# Redesigning a minibinder for an HTH marR-type domain-containing protein

The target is an HTH marR-type domain-containing protein.

Target sequence: MSKQTRAELIEAITTAVVVFQEATDQVDATAAIELGVNRTDLACIGLLLRLGELTAGELAERTQLSPGATTAAIERLEGAGYAVRTRDEADRRRVLVRPTPLAESRVEQVYGPIRPAGQAILERYTRAELEVIHDFLVRGTKFQESEAARIRARG

Starting binder sequence: MAWSMLTVDEAEVERLKRSLERAQKALGPEKKKKRALVAEGLALYQRYRALKAEADADDDASAELIQKMYDVVLQIRRTMIAIHYA

Here is the predicted structure of the unmutated complex.
């Protein structure tokens, strides 16, 4: 590693990004199997737990699902005991989707241990190294968002 | 989504606060257990803000402080769930 050319290092970083993305996807795929849900349902559970409650419309928007697919996902989550639908007490025209205690405990069991392990990885770097890592990730994110917009504009 | 479950996103915490405030306004005084949980959730939000201010003011904020912030957010999320079972 210390004897790589600059070009070889850039290529190694590019490859590492791809492998990192695939590894993250594999964690989510494994978690979905463990929880007895599909990947769409897992995404919905995660949003509900982080945001506390969502309308079906908000859930559809954030997951990029059609209204019909969203309803199907909500029904699967209710059947599994992970979500409930209720009327909003403040506006009875609104139906809110909420996570259950079961969803919270099962997701915490599966995902909870990852945070301290991931934090330990980052703790091995100096401040200057962390700043460089962060800068790369911010710039890479903006690049990816720009490319997604460019691709949509061609369509 | 693995990484999103492991971090604190300030915008998401602010949304939890807004949901608690809506519940506070909507719940009548007869809903004493639910109102107590809403008040608890809003107090936890203030604790989160204090911890965040402490972390932002300290260039060398400890891992312990960051872990405390995460734990408080988890408590807010659990409180949100508990309201419906009170």
């Amino acid at each position: 590693m210390s004897k790589q050319t600059r070009a070889e290092l850039i290529e190694a970083i590019t490859t590492a990004v791809v492998v990192f993305q695939e590894a993250t996807d594999q964690v989510d795929a494994t978690a979905a199997i463990e929880l007895g849900v599909n990947r769409t349902d897992l995404a919905c559970i995660g949003l509900l737990l982080r945001l506390g409650e969502l309308t079906a419309g908000e859930l559809a928007e954030r997951t990029q699902l059609s209204p019909g697919a969203t309803t199907a996902a909500i029904e699967r989550l209710e059947g599994a005991g992970y979500a409930v639908r209720t009327r909003d007490e403040a506006d009875r025209r609104r139906v809110l989707v909420r996570p259950t205690p079961l969803a919270e405990s099962r997701v915490e069991q599966v995902y909870g241990p990852i945070r301290p392990a991931g934090q330990a990885i980052l703790e091995r770097y100096t401040r200057a190294e962390l700043e460089v890592i962060h800068d790369f990730l911010v710039r890479g994110t903006k690049f990816q968002e720009s490319e997604a917009a460019r691709i949509r504009a061609r369509g | 989504m693995a990484w999103s479950m492991l971090t604190v996103d300030e915008a998401e915490v602010e949304r939890l606060k807004r949901s608690l405030e809506r519940a506070q306004k909507a719940l009548g005084p007869e809903k004493k257990k639910k109102r107590a949980l809403v008040a608890e959730g809003l107090a936890l939000y203030q604790r989160y803000r204090a911890l965040k201010a402490e972390a932002d003011a300290d260039d060398d904020a400890s891992a312990e402080l960051i872990q405390k912030m995460y734990d408080v957010v988890l408590q807010i999320r659990r409180t949100m769930i508990a309201i419906h079972y009170a």

All structures and effects on binding described here are computer predictions, not laboratory measurements.

## Design 1

What does changing binder alanine 23 to leucine do? It is predicted to strengthen binding. Ala23, in the first helix, has no lasting contact, whereas the longer leucine reaches target Glu89, and neighbouring binder Arg22 settles against target Ala90. The added packing probably explains the gain, and this design becomes the current lead.

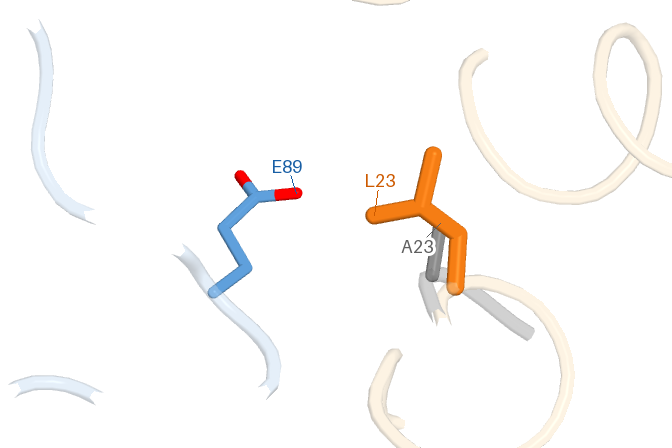
Alanine 23 to leucine near target Glu89, with the old side chain gray, the new one orange and target residues blue. Only one of the repeated predictions is pictured each time, with dashes for its possible hydrogen bonds; the text counts only contacts that most of the models share.

## Design 2

How does the binder fare with leucine 6 to threonine, glutamate 12 to aspartate and leucine 27 to valine? The combination is predicted to be neutral, so the current lead stays. Thr6 still lies against target Ile114 and Arg115, Asp12 preserves the salt bridge to target Arg50, and position 27 has little contact to lose.

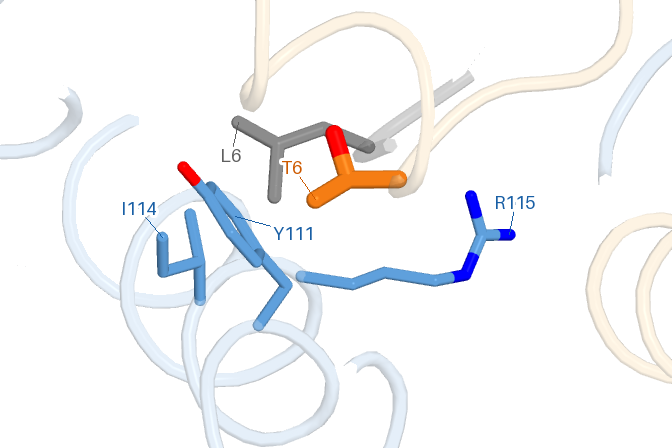
Leucine 6 to threonine, with target Tyr111, Ile114 and Arg115.

## Design 3

What about methionine 5 to tyrosine, in the binder's opening loop? Predicted binding is about the same, and the replacement is set aside. The ring keeps contact with target Tyr111 and adds Val107, but binder Ser4 lets go of target Arg50, perhaps cancelling any gain.

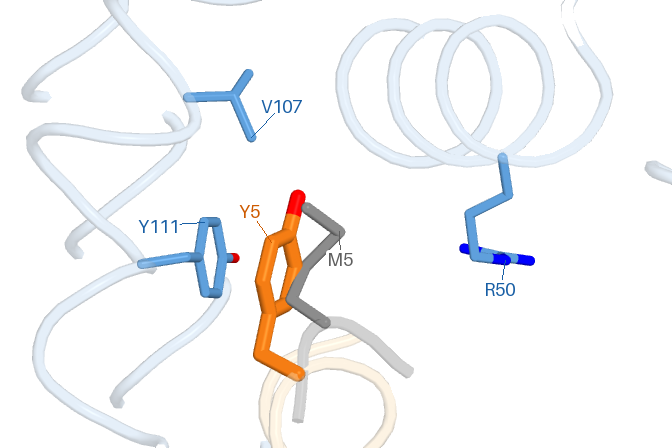
Methionine 5 to tyrosine, with target Arg50, Val107 and Tyr111.

## Design 4

Does binder serine 4 to glutamate matter? It is predicted to be tolerated, without displacing the current lead. A hydrogen bond to target Arg50 becomes a salt bridge, apparently an even trade in this loop.

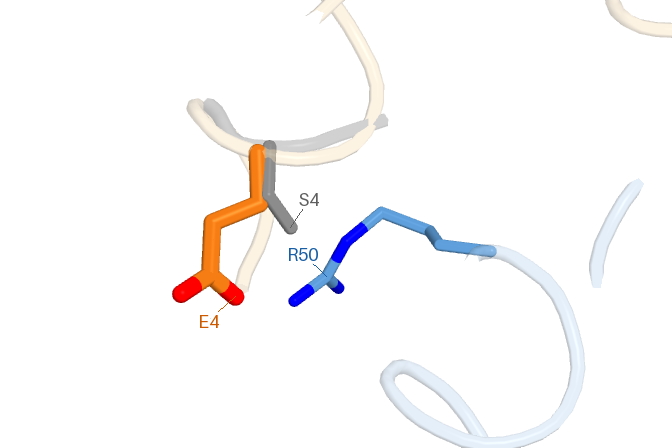
Serine 4 to glutamate beside target Arg50.

## Design 5

What follows from tyrosine 85 to phenylalanine, in the binder's third helix? The replacement is predicted to be neutral and is not kept. Without its hydroxyl, the ring touches target Val84 and Thr100 as well as Pro101, yet the wider contact brings no evident benefit.

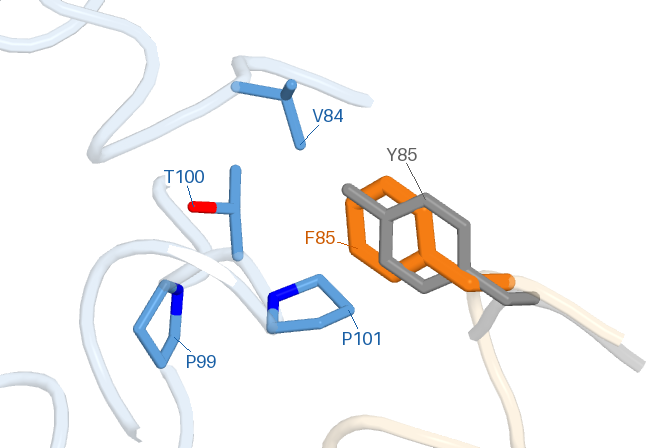
Tyrosine 85 to phenylalanine, with target Val84, Thr100 and Pro101.

## Design 6

Suppose the binder takes leucine 16 to valine, arginine 22 to glutamine and leucine 27 to lysine? Predicted binding is far weaker, and all three are dropped. Uncharged Gln22 loses the salt bridges to target Glu53 and Asp88, while Val16 still touches target Leu51 and position 27 gives up only a glancing contact. The lost charge is a plausible cause, though it is not isolated here.

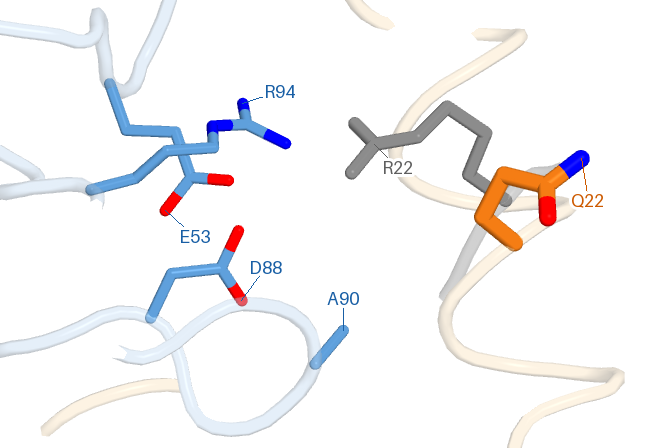
Arginine 22 to glutamine, with target Glu53, Asp88, Ala90 and Arg94.

## Design 7

What comes of binder methionine 1 to glycine, arginine 77 to lysine and histidine 84 to arginine? This design is predicted to bind far worse and is discarded. Lacking a side chain, Gly1 cannot reproduce methionine's packing against target Leu42, Gly46 and Tyr111. Lys77 loses hold of target Leu49 and Arg50, and Arg84 meets the like-charged target Arg98 without histidine's hydrogen bond. Any of these losses could contribute.

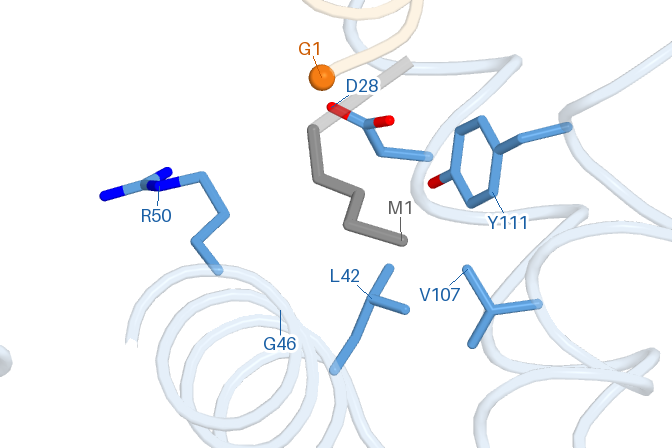
Methionine 1 to glycine, with target Asp28, Leu42, Gly46 and Tyr111.

## Design 8

How do binder glutamate 12 to aspartate, aspartate 59 to phenylalanine and arginine 77 to tyrosine combine? They are predicted to be very damaging and are not kept. Phe59 rests against target Arg127 without the former backbone hydrogen bond, and Tyr77 touches target Arg50 but no longer Leu49. Asp12 keeps its salt bridge and is tolerated in design 2, so suspicion falls on the two aromatic replacements.

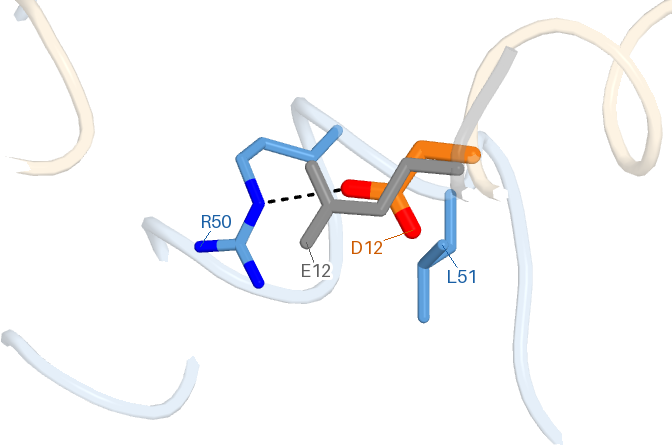
Glutamate 12 to aspartate, with target Arg50 and Leu51.

## Design 9

What is the effect of isoleucine 66 to arginine, in the binder's third helix? Predicted binding hardly moves, and the current lead stands. Isoleucine only grazes target Gln119, while arginine forms a salt bridge with target Glu123. Competition from water may leave that pairing worth little.

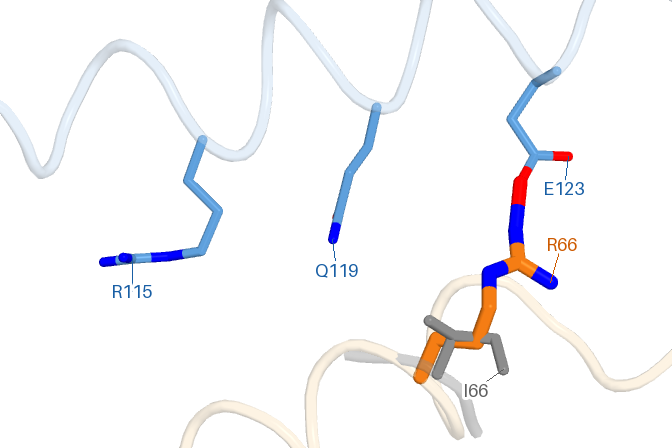
Isoleucine 66 to arginine, with target Arg115, Gln119 and Glu123.

## Design 10

And binder arginine 22 to phenylalanine? It is predicted to weaken binding and is rejected. The ring still touches target Ala90 but cannot form salt bridges with target Glu53 and Asp88. Together with design 6, this suggests that the acidic patch prefers a positive partner.

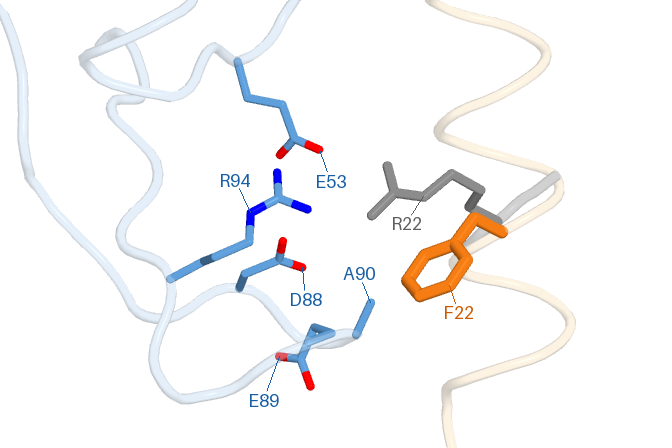
Arginine 22 to phenylalanine, with target Glu53, Asp88 and Ala90.

## Design 11

How does the binder's opening loop respond to alanine 2 to valine? The replacement is predicted to be tolerated but is not adopted. Valine adds contacts with target Thr24 and Ile114 and keeps the backbone hydrogen bond to target Asp28. The contacts do not explain why no gain follows.

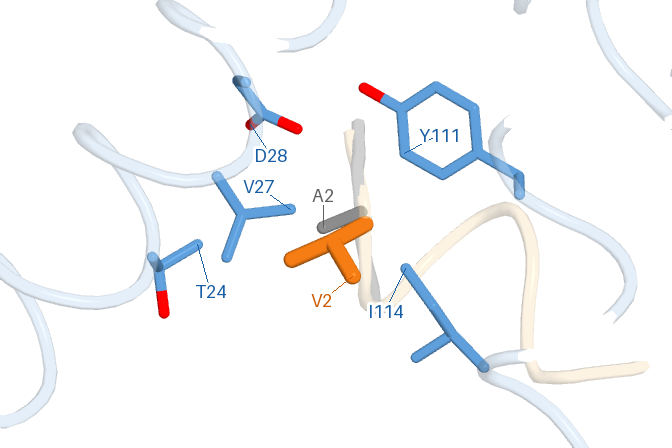
Alanine 2 to valine, with target Thr24, Asp28 and Ile114.

## Design 12

What happens with binder aspartate 59 to alanine? The change is predicted to be neutral, leaving the current lead in place. This loop position loses its backbone hydrogen bond to target Arg127, which therefore seems dispensable and unlikely to explain design 8 by itself.

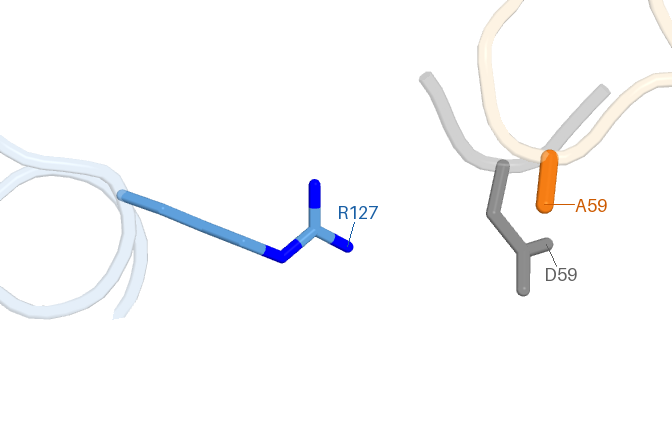
Aspartate 59 to alanine near target Arg127.

## Design 13

Does binder tyrosine 85 to threonine make a difference? Predicted binding is essentially unchanged, and tyrosine stays. The much smaller threonine still reaches target Pro101, suggesting that this contact needs no aromatic ring.

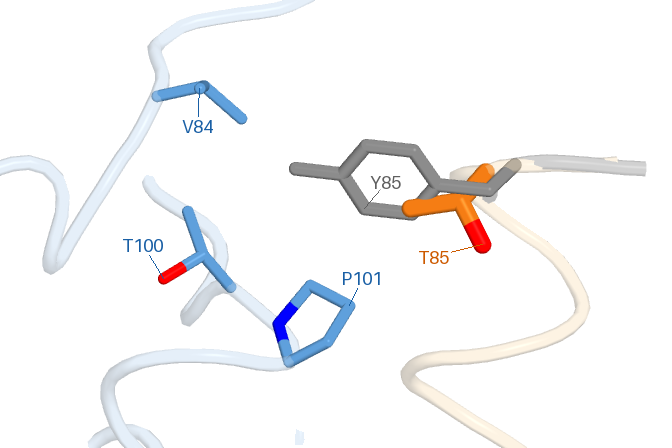
Tyrosine 85 to threonine, with target Val84, Thr100 and Pro101.

## Design 14

What results from binder tryptophan 3 to histidine, methionine 80 to histidine and isoleucine 81 to tryptophan? The set is predicted to be strongly deleterious and is dropped. His3 leaves target Phe20 and Thr24 for Val27, Asp28 and Tyr111, while binder Met1 loses its grip on target Asp28, Leu42 and Gly46. His80 adds contact with target Glu53, and the bulkier Trp81 keeps isoleucine's partners. The rearranged loop may be responsible, but the helix replacements cannot be cleared.

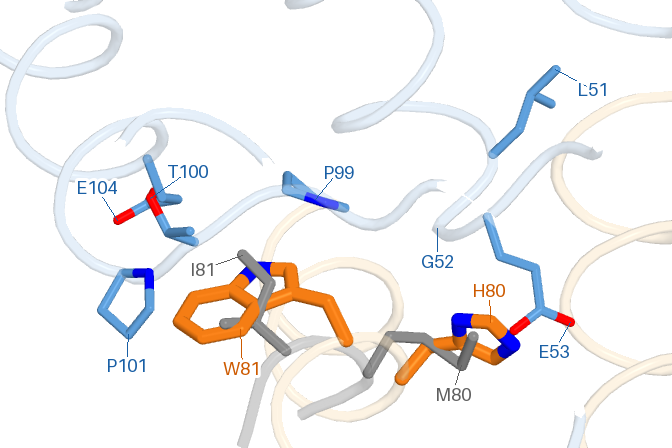
Isoleucine 81 to tryptophan and methionine 80 to histidine, with target Gly52, Glu53, Pro99, Pro101 and Glu104.

## Design 15

What about binder serine 4 to aspartate? It is predicted to be neutral, so serine remains. Like glutamate, aspartate forms a salt bridge with target Arg50, which seems to serve no better than serine's hydrogen bond.

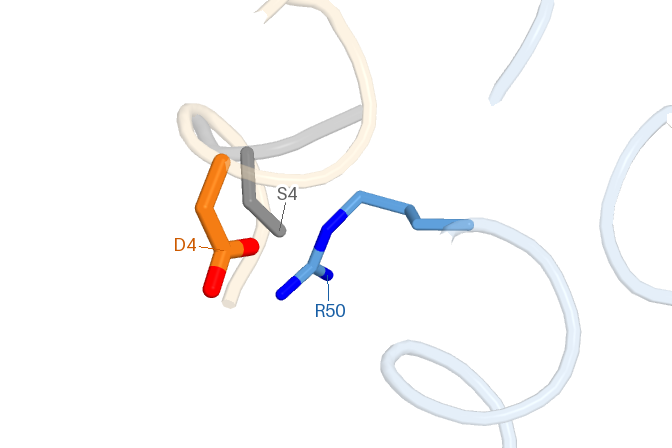
Serine 4 to aspartate beside target Arg50.

## Design 16

How does the binder fare with methionine 5 to tyrosine, arginine 15 to tyrosine and methionine 80 to lysine? It is predicted to bind better and becomes the current lead.

Tyr5 now hydrogen bonds to target Glu104 and Glu108. In the first helix, Tyr15 swaps a salt bridge to target Glu58 for a hydrogen bond, extends its packing from target Leu51 to Leu54, and removes a positive charge near target Arg62. Lys80 trades contact with target Gly52 for a salt bridge to Glu53, although it sits near the positive target Arg98. Tyr5 alone is neutral in design 3, so the gain probably involves the other replacements or their combination.

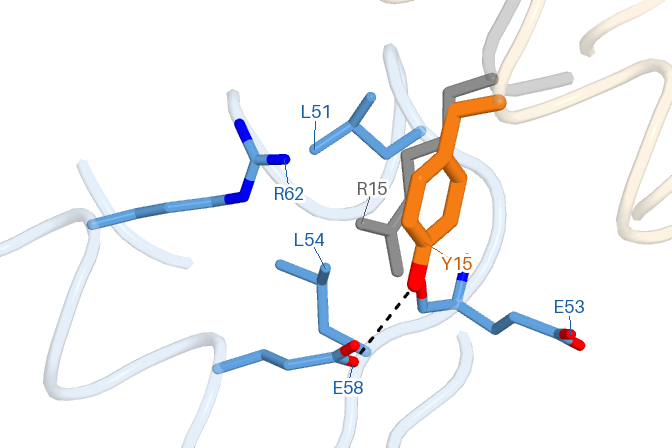
Arginine 15 to tyrosine, with target Leu51, Leu54, Glu58 and Arg62.

## Design 17

What does reverting binder tyrosine 15 to arginine do? Predicted binding is far weaker, so tyrosine is retained. Arginine regains the salt bridge to target Glu58, but loses the packing against target Leu54 and the hydrogen bond to the backbone of target Glu53. It also brings like charge back beside target Arg62. This single replacement shows that Tyr15 matters alongside Tyr5 and Lys80, probably because it packs and hydrogen bonds without repulsion.

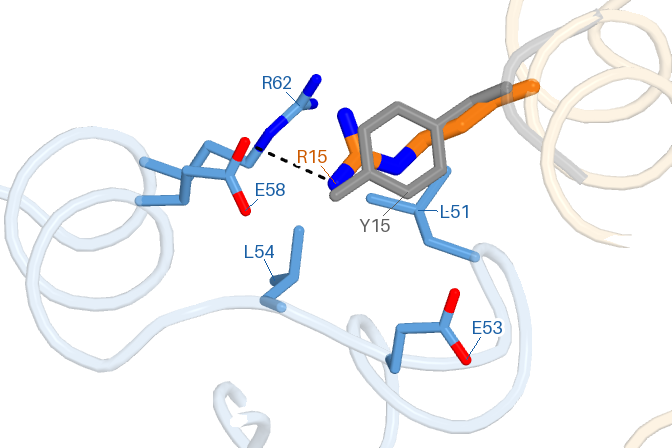
Tyrosine 15 to arginine, with target Leu51, Leu54, Glu58 and Arg62.

## What this target wants from a binder

Design 16 is the best overall and is predicted to bind far better than the start. It carries alanine 23 to leucine, methionine 5 to tyrosine, arginine 15 to tyrosine and methionine 80 to lysine.

Final binder sequence: MAWSYLTVDEAEVEYLKRSLERLQKALGPEKKKKRALVAEGLALYQRYRALKAEADADDDASAELIQKMYDVVLQIRRTKIAIHYA

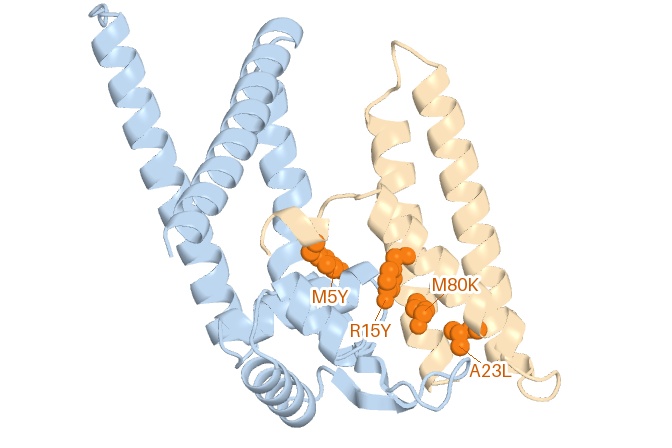
The final complex, with the target pale blue, the binder pale orange and side chains that differ from the start as orange spheres.

The predictions most clearly favor three residues in the binder's first helix: tyrosine at 15 against target Leu51 and Leu54, positive arginine at 22 facing target Glu53, and leucine at 23 reaching target Glu89. Binder Tyr5 and Lys80 supply polar partners for target glutamates, though neither has a demonstrated benefit alone.

More tentatively, they favor keeping binder Met1 and Trp3 for hydrophobic packing in the opening loop, and Arg77, Ile81 and His84 along the third helix, since each is replaced only within a damaging combination. Binder positions 2, 4, 66 and 85 accept the replacements tried, but extra packing or salt bridges there bring no predicted gain. Above all, the predictions disfavor removing the positive charge at binder position 22 or restoring arginine at 15, beside target Arg62.